A minibinder against a gammaproteobacterial peptidyl-prolyl cis-trans isomerase

The binder covers a broad surface on this isomerase, comprising an exposed strand edge, a hydrophobic face beside it and a pocket bordered by loops. In the starting design, the binder's N-terminal loop runs along the strand, its first helix rests on the face and its second helix reaches into the pocket.

Target sequence: MSGELSCVHEQARVYAHMTLMLDDGSVADSSRANGKPALIELGNESVSAALEQQLLGMKVGDKKTFKLAANDAFGESNPNLIQFMDIQNFPQDIDVSEGAVLAFEQPSGEPMPGIIREVQGHSVKVDFNHPLAGHTVTFEIEVLSIDNPPQTH

Starting binder: QKPEPPNPRVLSGAQSLEDLIEMLQRMIEYYEENPGDDDRHRGRTFFRLIGLRYMIRQLEKRLERRRRRQ

Here is the predicted structure of the unmutated complex.
């Protein structure tokens, strides 16, 4: 009979090597490229329930590859977060080309990033969604260490 | 808790690639230190941080291309 007492529990802090890939083969994020392990925290709503379920029960040294649908990862693209703006609203010294990340200001004054998706004539399509919204994501995870919480008093 | 209006405007003034990267890095640092601070983003902070890093990488690629062209 084997016990699983050294595995990922609810509310664990998991340190892992992690590579996230999109269906087009591109790498969305890589802990190895960042030079340090990723920290994945369970039980604080930092990650989706689907991601938590994949990690529960994993042990140090385990490697796992799985897919998350957009709604369980970066979210679906919300058309209400796409706006069409006149190119004359953009400072002339800014590169307004497809894929450019620019800073915008909300009416509240809070800054936010937006991505240029298309420029047609004077119309600029700006996307305020998560930059990877709408994508299925493939996770490749290797657990390096697990910090399970103690019983709280 | 204020819903974000759907009508942002281009931030006035220069938006150098360096300034954009710095802004995104400060956002990452803030959310890493304060994961539950914003009710609108409390859920899925892990994924939000990935998005911020992704944008920084795109900006860094543009910086590299600009240097090669100069």
């Amino acid at each position: 009979m084997s016990g699983e007492l050294s595995c990922v529990h609810e509310q664990a802090r998991v340190y892992a090597h992690m590579t996230l890939m999109l269906d087009d083969g591109s790498v969305a994020d890589s802990s190895r490229a960042n030079g340090k392990p990723a920290l994945i925290e369970l039980g604080n709503e930092s990650v989706s329930a689907a991601l938590e379920q994949q990690l529960l029960g994993m042990k140090v040294g385990d490697k796992k590859t799985f897919k998350l649908a957009a709604n369980d990862a970066f979210g679906e693209s919300n058309p209400n977060l796409i706006q069409f703006m006149d190119i004359q609203n953009f400072p002339q010294d800014i590169d307004v080309s497809e894929g450019a990340v620019l800073a915008f200001e909300q009416p509240s004054g809070e800054p936010m990033p937006g991505i240029i998706r298309e420029v047609q004539g004077h119309s600029v399509k700006v996307d305020f969604n998560h930059p990877l919204a709408g994508h299925t994501v493939t996770f490749e995870i290797e657990v390096l260490s697990i910090d399970n919480p103690p019983q709280t008093h | 808790q204020k819903p974000e209006p759907p009508n942002p405007r281009v931030l006035s003034g220069a938006q150098s690639l360096e300034d954009l990267i710095e802004m995104l890095q400060r956002m990452i640092e803030y959310y890493e230190e304060n994961p539950g601070d914003d009710d609108r983003h409390r859920g899925r902070t892990f994924f939000r941080l990935i998005g911020l890093r992704y944008m920084i990488r795109q900006l860094e690629k543009r910086l590299e291309r600009r240097r090669r062209r100069q």

All structures and binding effects here are computed predictions, not experimental measurements. Each mutant is compared with the template, the best design up to that point, which carries on unless a replacement is stated. Mutations are always in the binder, and because they come in pairs, their individual effects can only be inferred.

Glutamine in place of Asn7, with leucine in place of Arg53, gives a large predicted loss. Asn7 only grazes the target, whereas Arg53 forms a salt bridge with target Asp29 that leucine cannot make. The mutant has no reliable modelled placement, so its contacts cannot confirm that explanation.

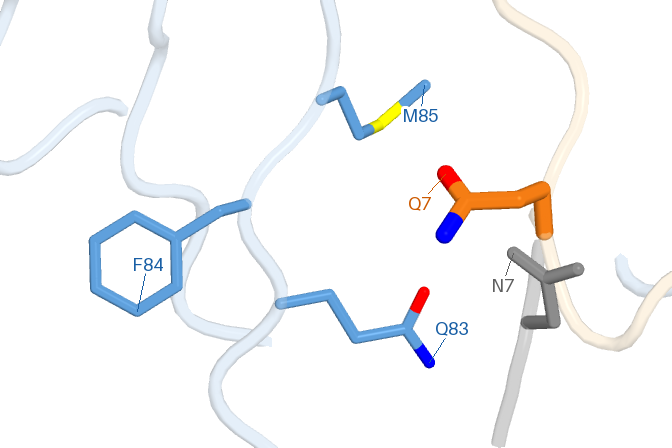
Glutamine in place of Asn7 near target Gln83, Phe84 and Met85, with the old side chain gray, the new one orange and target residues blue. Dashes in these pictures mark polar contacts in a single prediction; some don't hold up in repeat predictions, and the text doesn't count them.

With valine in place of Glu4 and threonine in place of Tyr54, the design underperforms in silico. Val4 finds target Phe128, but short Thr54 cannot cover target Ala28, Pro131 and Leu132 as the ring does. Binder Gln15 also loses its hold on target Ile94 and Ala103.

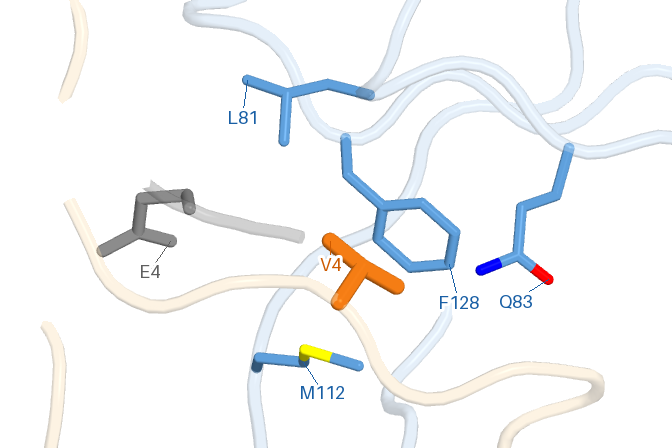
Valine in place of Glu4 near target Met112 and Phe128, with the old binder overlaid on the new pose.

A predicted loss follows from glycine in place of Glu4 and alanine in place of Arg42. Neither original residue has a firm contact, and Gly4 adds a backbone hydrogen bond to target Asn80. The cost may be indirect, as binder Gln15 again lets go.

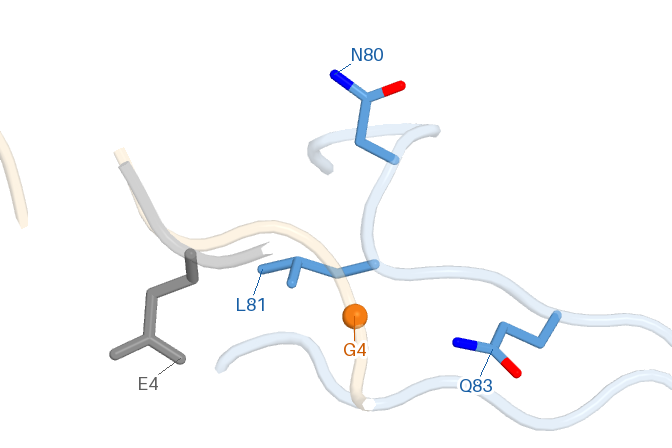
Glycine in place of Glu4 near target Asn80 and Leu81, with the old binder overlaid on the new pose.

The mutant with alanine in place of Pro6 and lysine in place of Arg44 underperforms badly in silico. Position 6 loses its backbone hydrogen bond to target Gln83, perhaps because proline holds the loop in shape. Lysine keeps the charge but not arginine's hydrogen bonds to the backbone of target Ser46, Asn71 and Ala73.

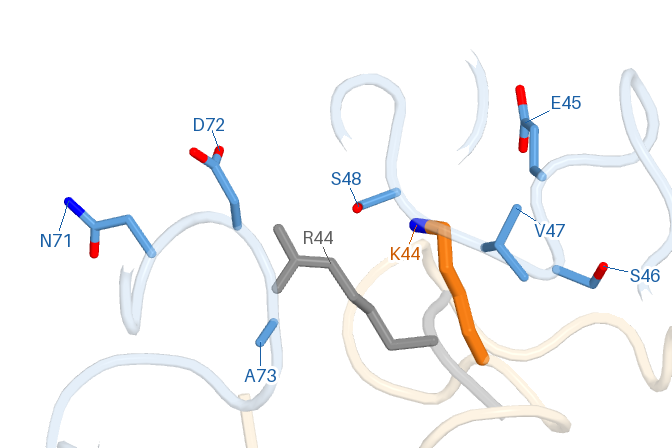
Lysine in place of Arg44 near target Ser46, Asn71 and Ala73.

Lysine in place of Thr45, together with glutamine in place of Gly51, brings a predicted loss. Lys45 preserves the backbone bond to target Ser46, and Gln51 gains packing against target Phe74 and His130. Filling the space above glycine may nudge the binder, since its Gln15 contacts disappear.

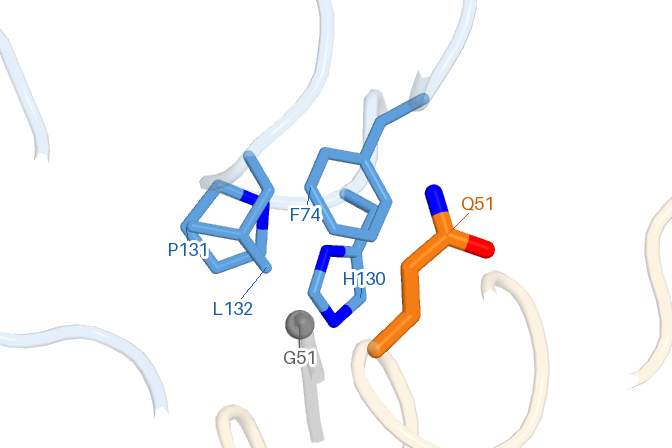
Glutamine in place of Gly51 near target Phe74 and His130.

Leucine in place of Met23 and glutamate in place of Arg42 underperform in silico. The branched leucine meets target Pro111 instead of Ala103, and binder Gln15 leaves Ala103 too, suggesting a looser fit along the strand. Position 42 gives up only a glancing contact with target Glu45.

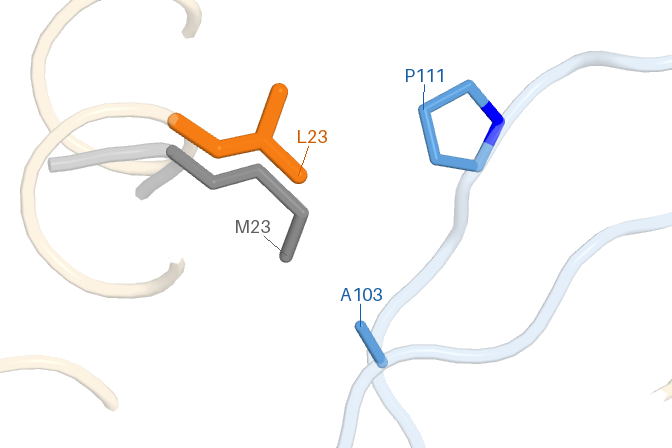
Leucine in place of Met23 near target Ala103 and Pro111.

For glycine in place of Phe47 with histidine in place of Arg62, the result is a predicted loss. Gly47 retains the backbone bond to target His130 but abandons the ring's packing, including that against target Val47, Leu51 and Phe74. His62 loses the salt bridge to target Asp95, and the binder shifts.

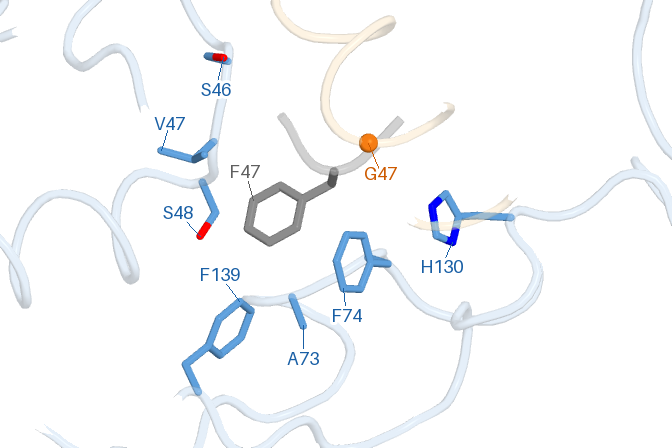
Glycine in place of Phe47 near target Val47, Phe74 and His130.

A design carrying arginine in place of Phe46 and glutamine in place of Arg62 underperforms in silico. Arg46 bonds to the backbone of target Leu39 but no longer packs against target Met18, Ile40, Leu51 and Phe139, a lining that probably suits a charged group poorly. Gln62 trades the salt bridge for contact with target Val101.

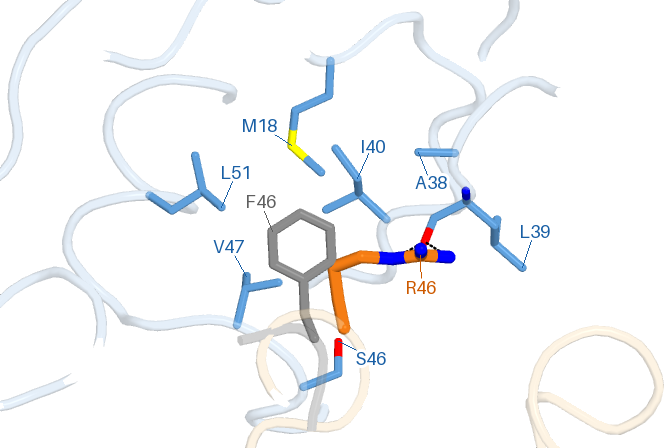
Arginine in place of Phe46 near target Met18, Leu39, Ile40 and Leu51.

Glutamine in place of Pro8, paired with histidine in place of Arg57, produces a large predicted loss. Polar Gln8 keeps target Phe128 but drops Met112. Shorter His57 loses both the salt bridge to target Asp29 and the backbone bond to target Ala28, and the binder moves.

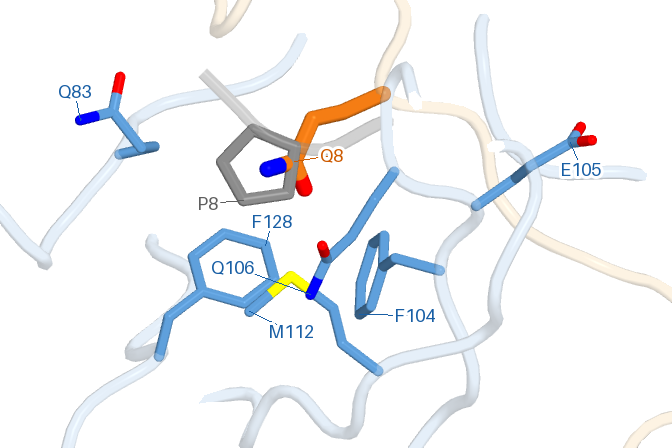
Glutamine in place of Pro8 near target Met112 and Phe128.

With serine in place of Gln15 and valine in place of Ile50, the predicted loss is severe. Both side chains shrink. Ser15 no longer reaches target Ile94 or Ala103, and Val50 keeps target Asp29 but loses Leu20 and Phe74, probably leaving gaps at separate sites.

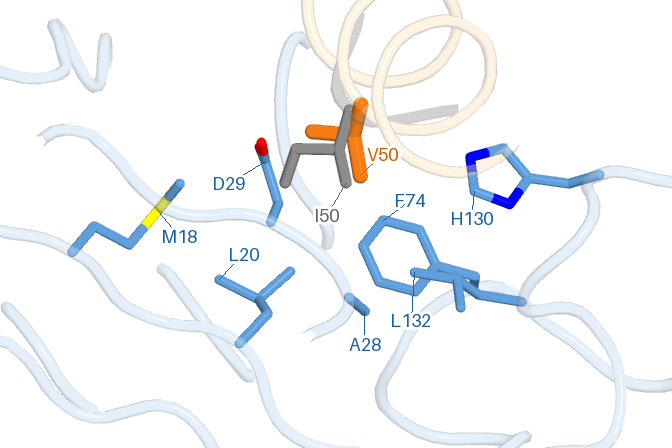
Valine in place of Ile50 near target Leu20, Asp29 and Phe74.

Methionine in place of Leu11 and threonine in place of Gln15 together underperform in silico. Met11 preserves leucine's contacts along the target strand and extends to target Pro111. Thr15 is the likelier liability, as it only brushes target Ile94 and loses the hydrogen bond to the Ala103 backbone.

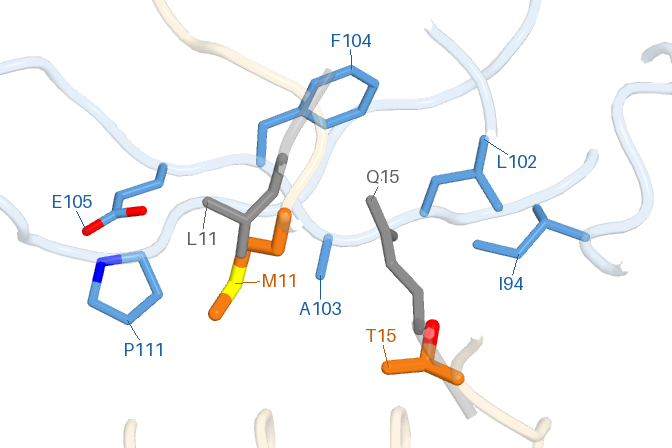
Methionine in place of Leu11 and threonine in place of Gln15 near target Ile94, Ala103 and Pro111.

Lysine in place of Asn7 with proline in place of Arg44 yields a predicted loss. Position 7 stays peripheral. Pro44 rests against target Ser46 and Val47 but cannot donate hydrogen bonds as arginine does, and neighbouring binder Phe46 also loses a bond to Ser46.

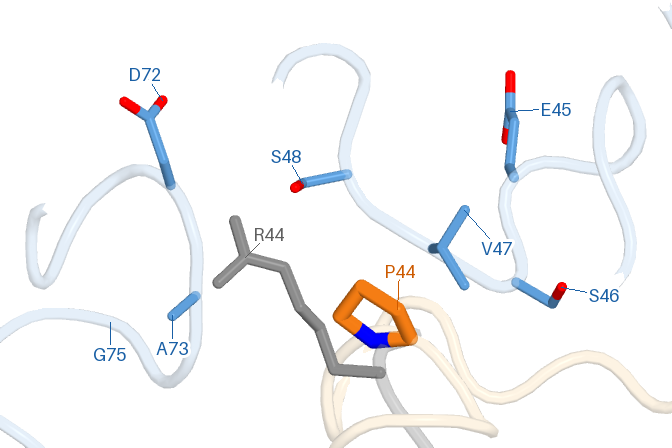
Proline in place of Arg44 near target Ser46, Val47 and Ala73.

The mutant with proline in place of Arg42 and serine in place of Arg57 underperforms by a wide margin in silico. Ser57 loses the links to target Ala28 and Asp29. Pro42 has no steady contact but may distort its loop, since nearby binder Thr45 loses its backbone bond to target Ser46.

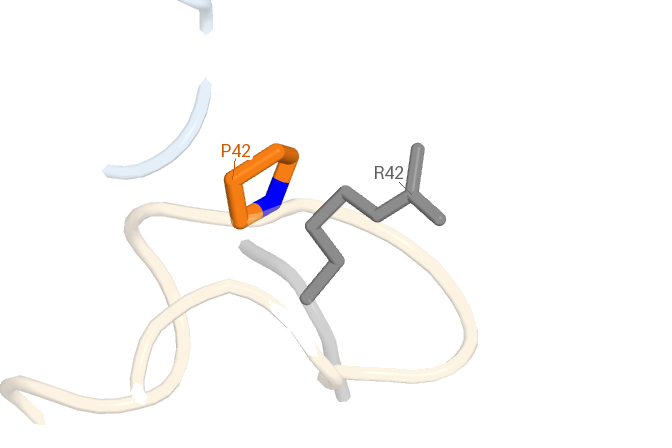
Proline in place of Arg42, with the old binder overlaid on the new pose and no target residue close enough to draw.

Threonine in place of Phe46, alongside glutamate in place of Arg57, leads to a predicted loss. Like arginine at this position, Thr46 bonds to target Leu39 while giving up most of the hydrophobic packing. Glu57 puts a negative charge where the salt bridge to target Asp29 was.

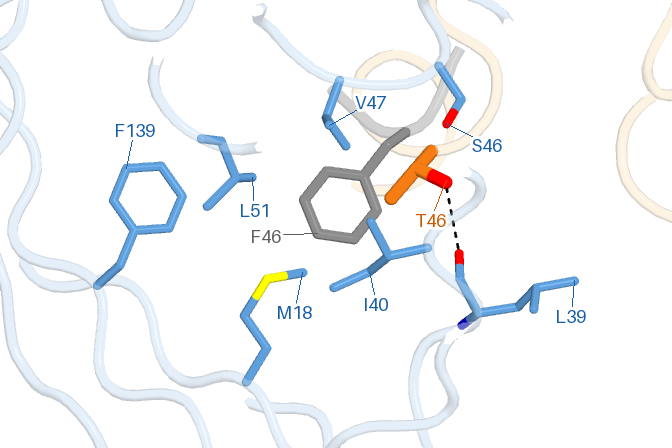
Threonine in place of Phe46 near target Met18, Leu39, Ile40 and Leu51.

With methionine in place of Leu11 and tryptophan in place of His41, the design outperforms the template in silico. Met11 holds leucine's contacts with target Ala103, Phe104 and Glu105, this time with binder Gln15 intact. Trp41 reaches target Leu81 where histidine has no steady partner, plausibly burying extra hydrophobic surface. This mutant becomes the template.

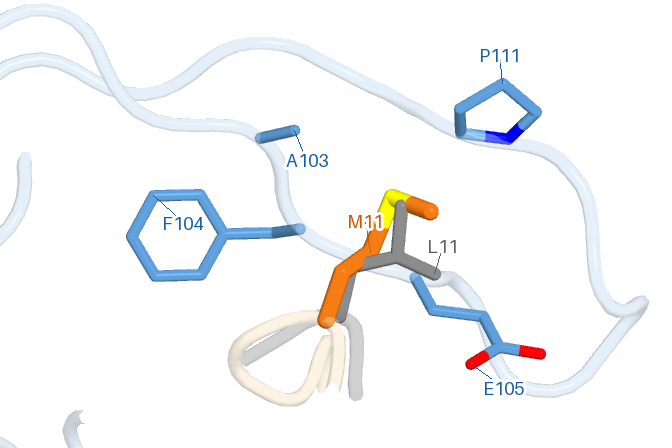
Methionine in place of Leu11 near target Ala103, Phe104 and Glu105.

Isoleucine in place of Met23 and arginine in place of Tyr54 cause a large predicted loss. Like leucine, Ile23 moves from target Ala103 to Pro111. Arg54 bonds to the backbone of target Val27 and keeps Leu132, but loses Ala28 and Pro131, which a flat ring seems to cover better.

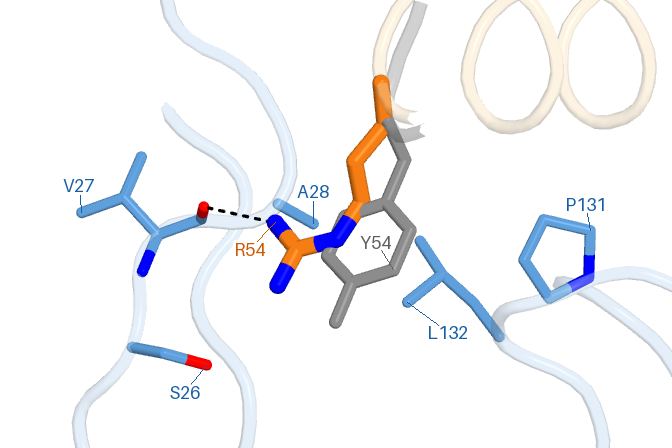
Arginine in place of Tyr54 near target Val27, Ala28, Pro131 and Leu132.

Aspartate in place of Phe47, combined with leucine in place of Met55, gives a predicted gain. Asp47 sheds most of the ring's packing, keeping target Phe74 and the backbone bond to His130. Leu55 retains target Pro113, Ile115 and Pro131 but drops Val101. Binder Pro6 gains packing against target Leu81 and Met112, while binder Phe46 loses its bonds to target Ser46. These contacts do not readily explain the improvement. Both mutations join the template.

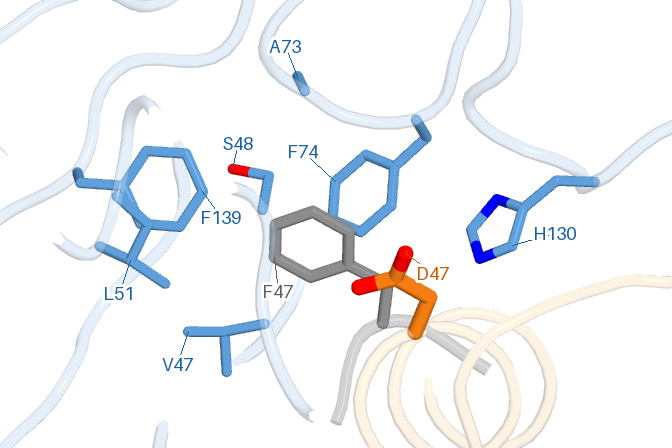
Aspartate in place of Phe47 near target Phe74 and His130.

Leucine in place of Pro8 with proline in place of Arg40 makes no clear difference in silico. Leu8 keeps target Met112 and Phe128 and adds Phe104 and Gln106, while position 40 has no steady contact either way. The extra packing brings no evident benefit, and the template stays.

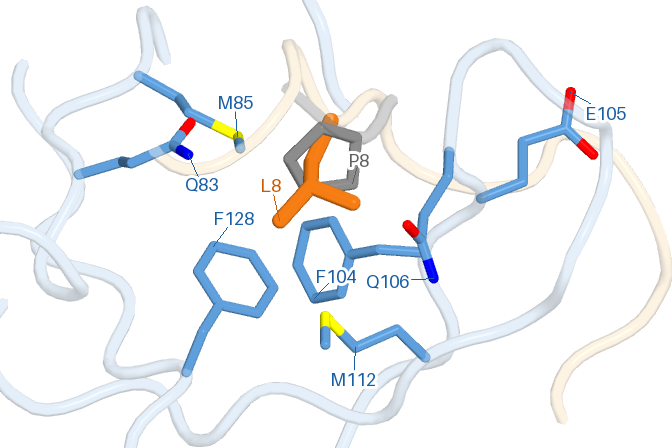
Leucine in place of Pro8 near target Phe104, Gln106, Met112 and Phe128.

The best design overall carries Met11, Trp41, Asp47 and Leu55. It outperforms the starting binder in silico and has a confidently modelled interface, although the contact between Trp41 and target Leu81 does not persist.

Final binder: QKPEPPNPRVMSGAQSLEDLIEMLQRMIEYYEENPGDDDRWRGRTFDRLIGLRYLIRQLEKRLERRRRRQ

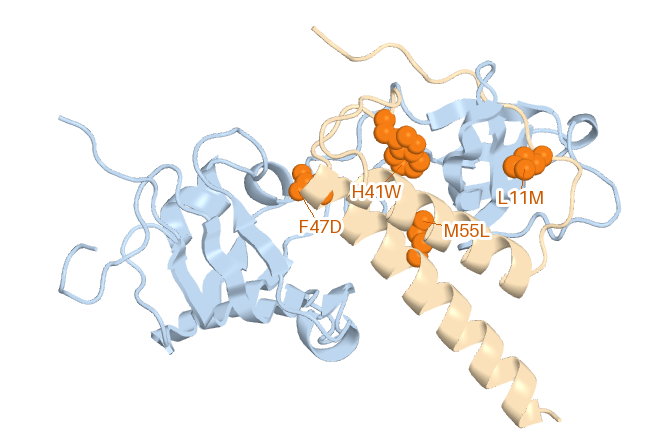
The final complex, with the target pale blue, the binder pale orange and side chains that differ from the start as orange spheres.

Along the target's strand, the predictions favor backbone pairing of binder positions 9 and 11 with target Glu105 and Ala103, supported by hydrophobic side chains at 8, 10 and 11 and proline at 6. Position 15 suits glutamine, long enough to reach the Ala103 backbone, and position 23 suits flexible methionine.

Around the pocket, they favor binder Phe46 against target Met18, Ile40 and Leu51, Ile50 against target Leu20 and Phe74, and Tyr54 and Leu55 around target Pro131. Position 47 needs no aromatic ring, at least alongside Leu55, and keeps its backbone bond to target His130 in every form tried. Arginine is favored at binder positions 44, 53 and 57, bonding to the target backbone or pairing with target Asp29.

The changes to avoid, all judged from paired mutations, are shortening binder positions 15 or 50, putting polar side chains in place of the rings at 46 or 54, enlarging Gly51 and removing those arginines. New contacts alone do not ensure a predicted gain, especially when existing ones are lost.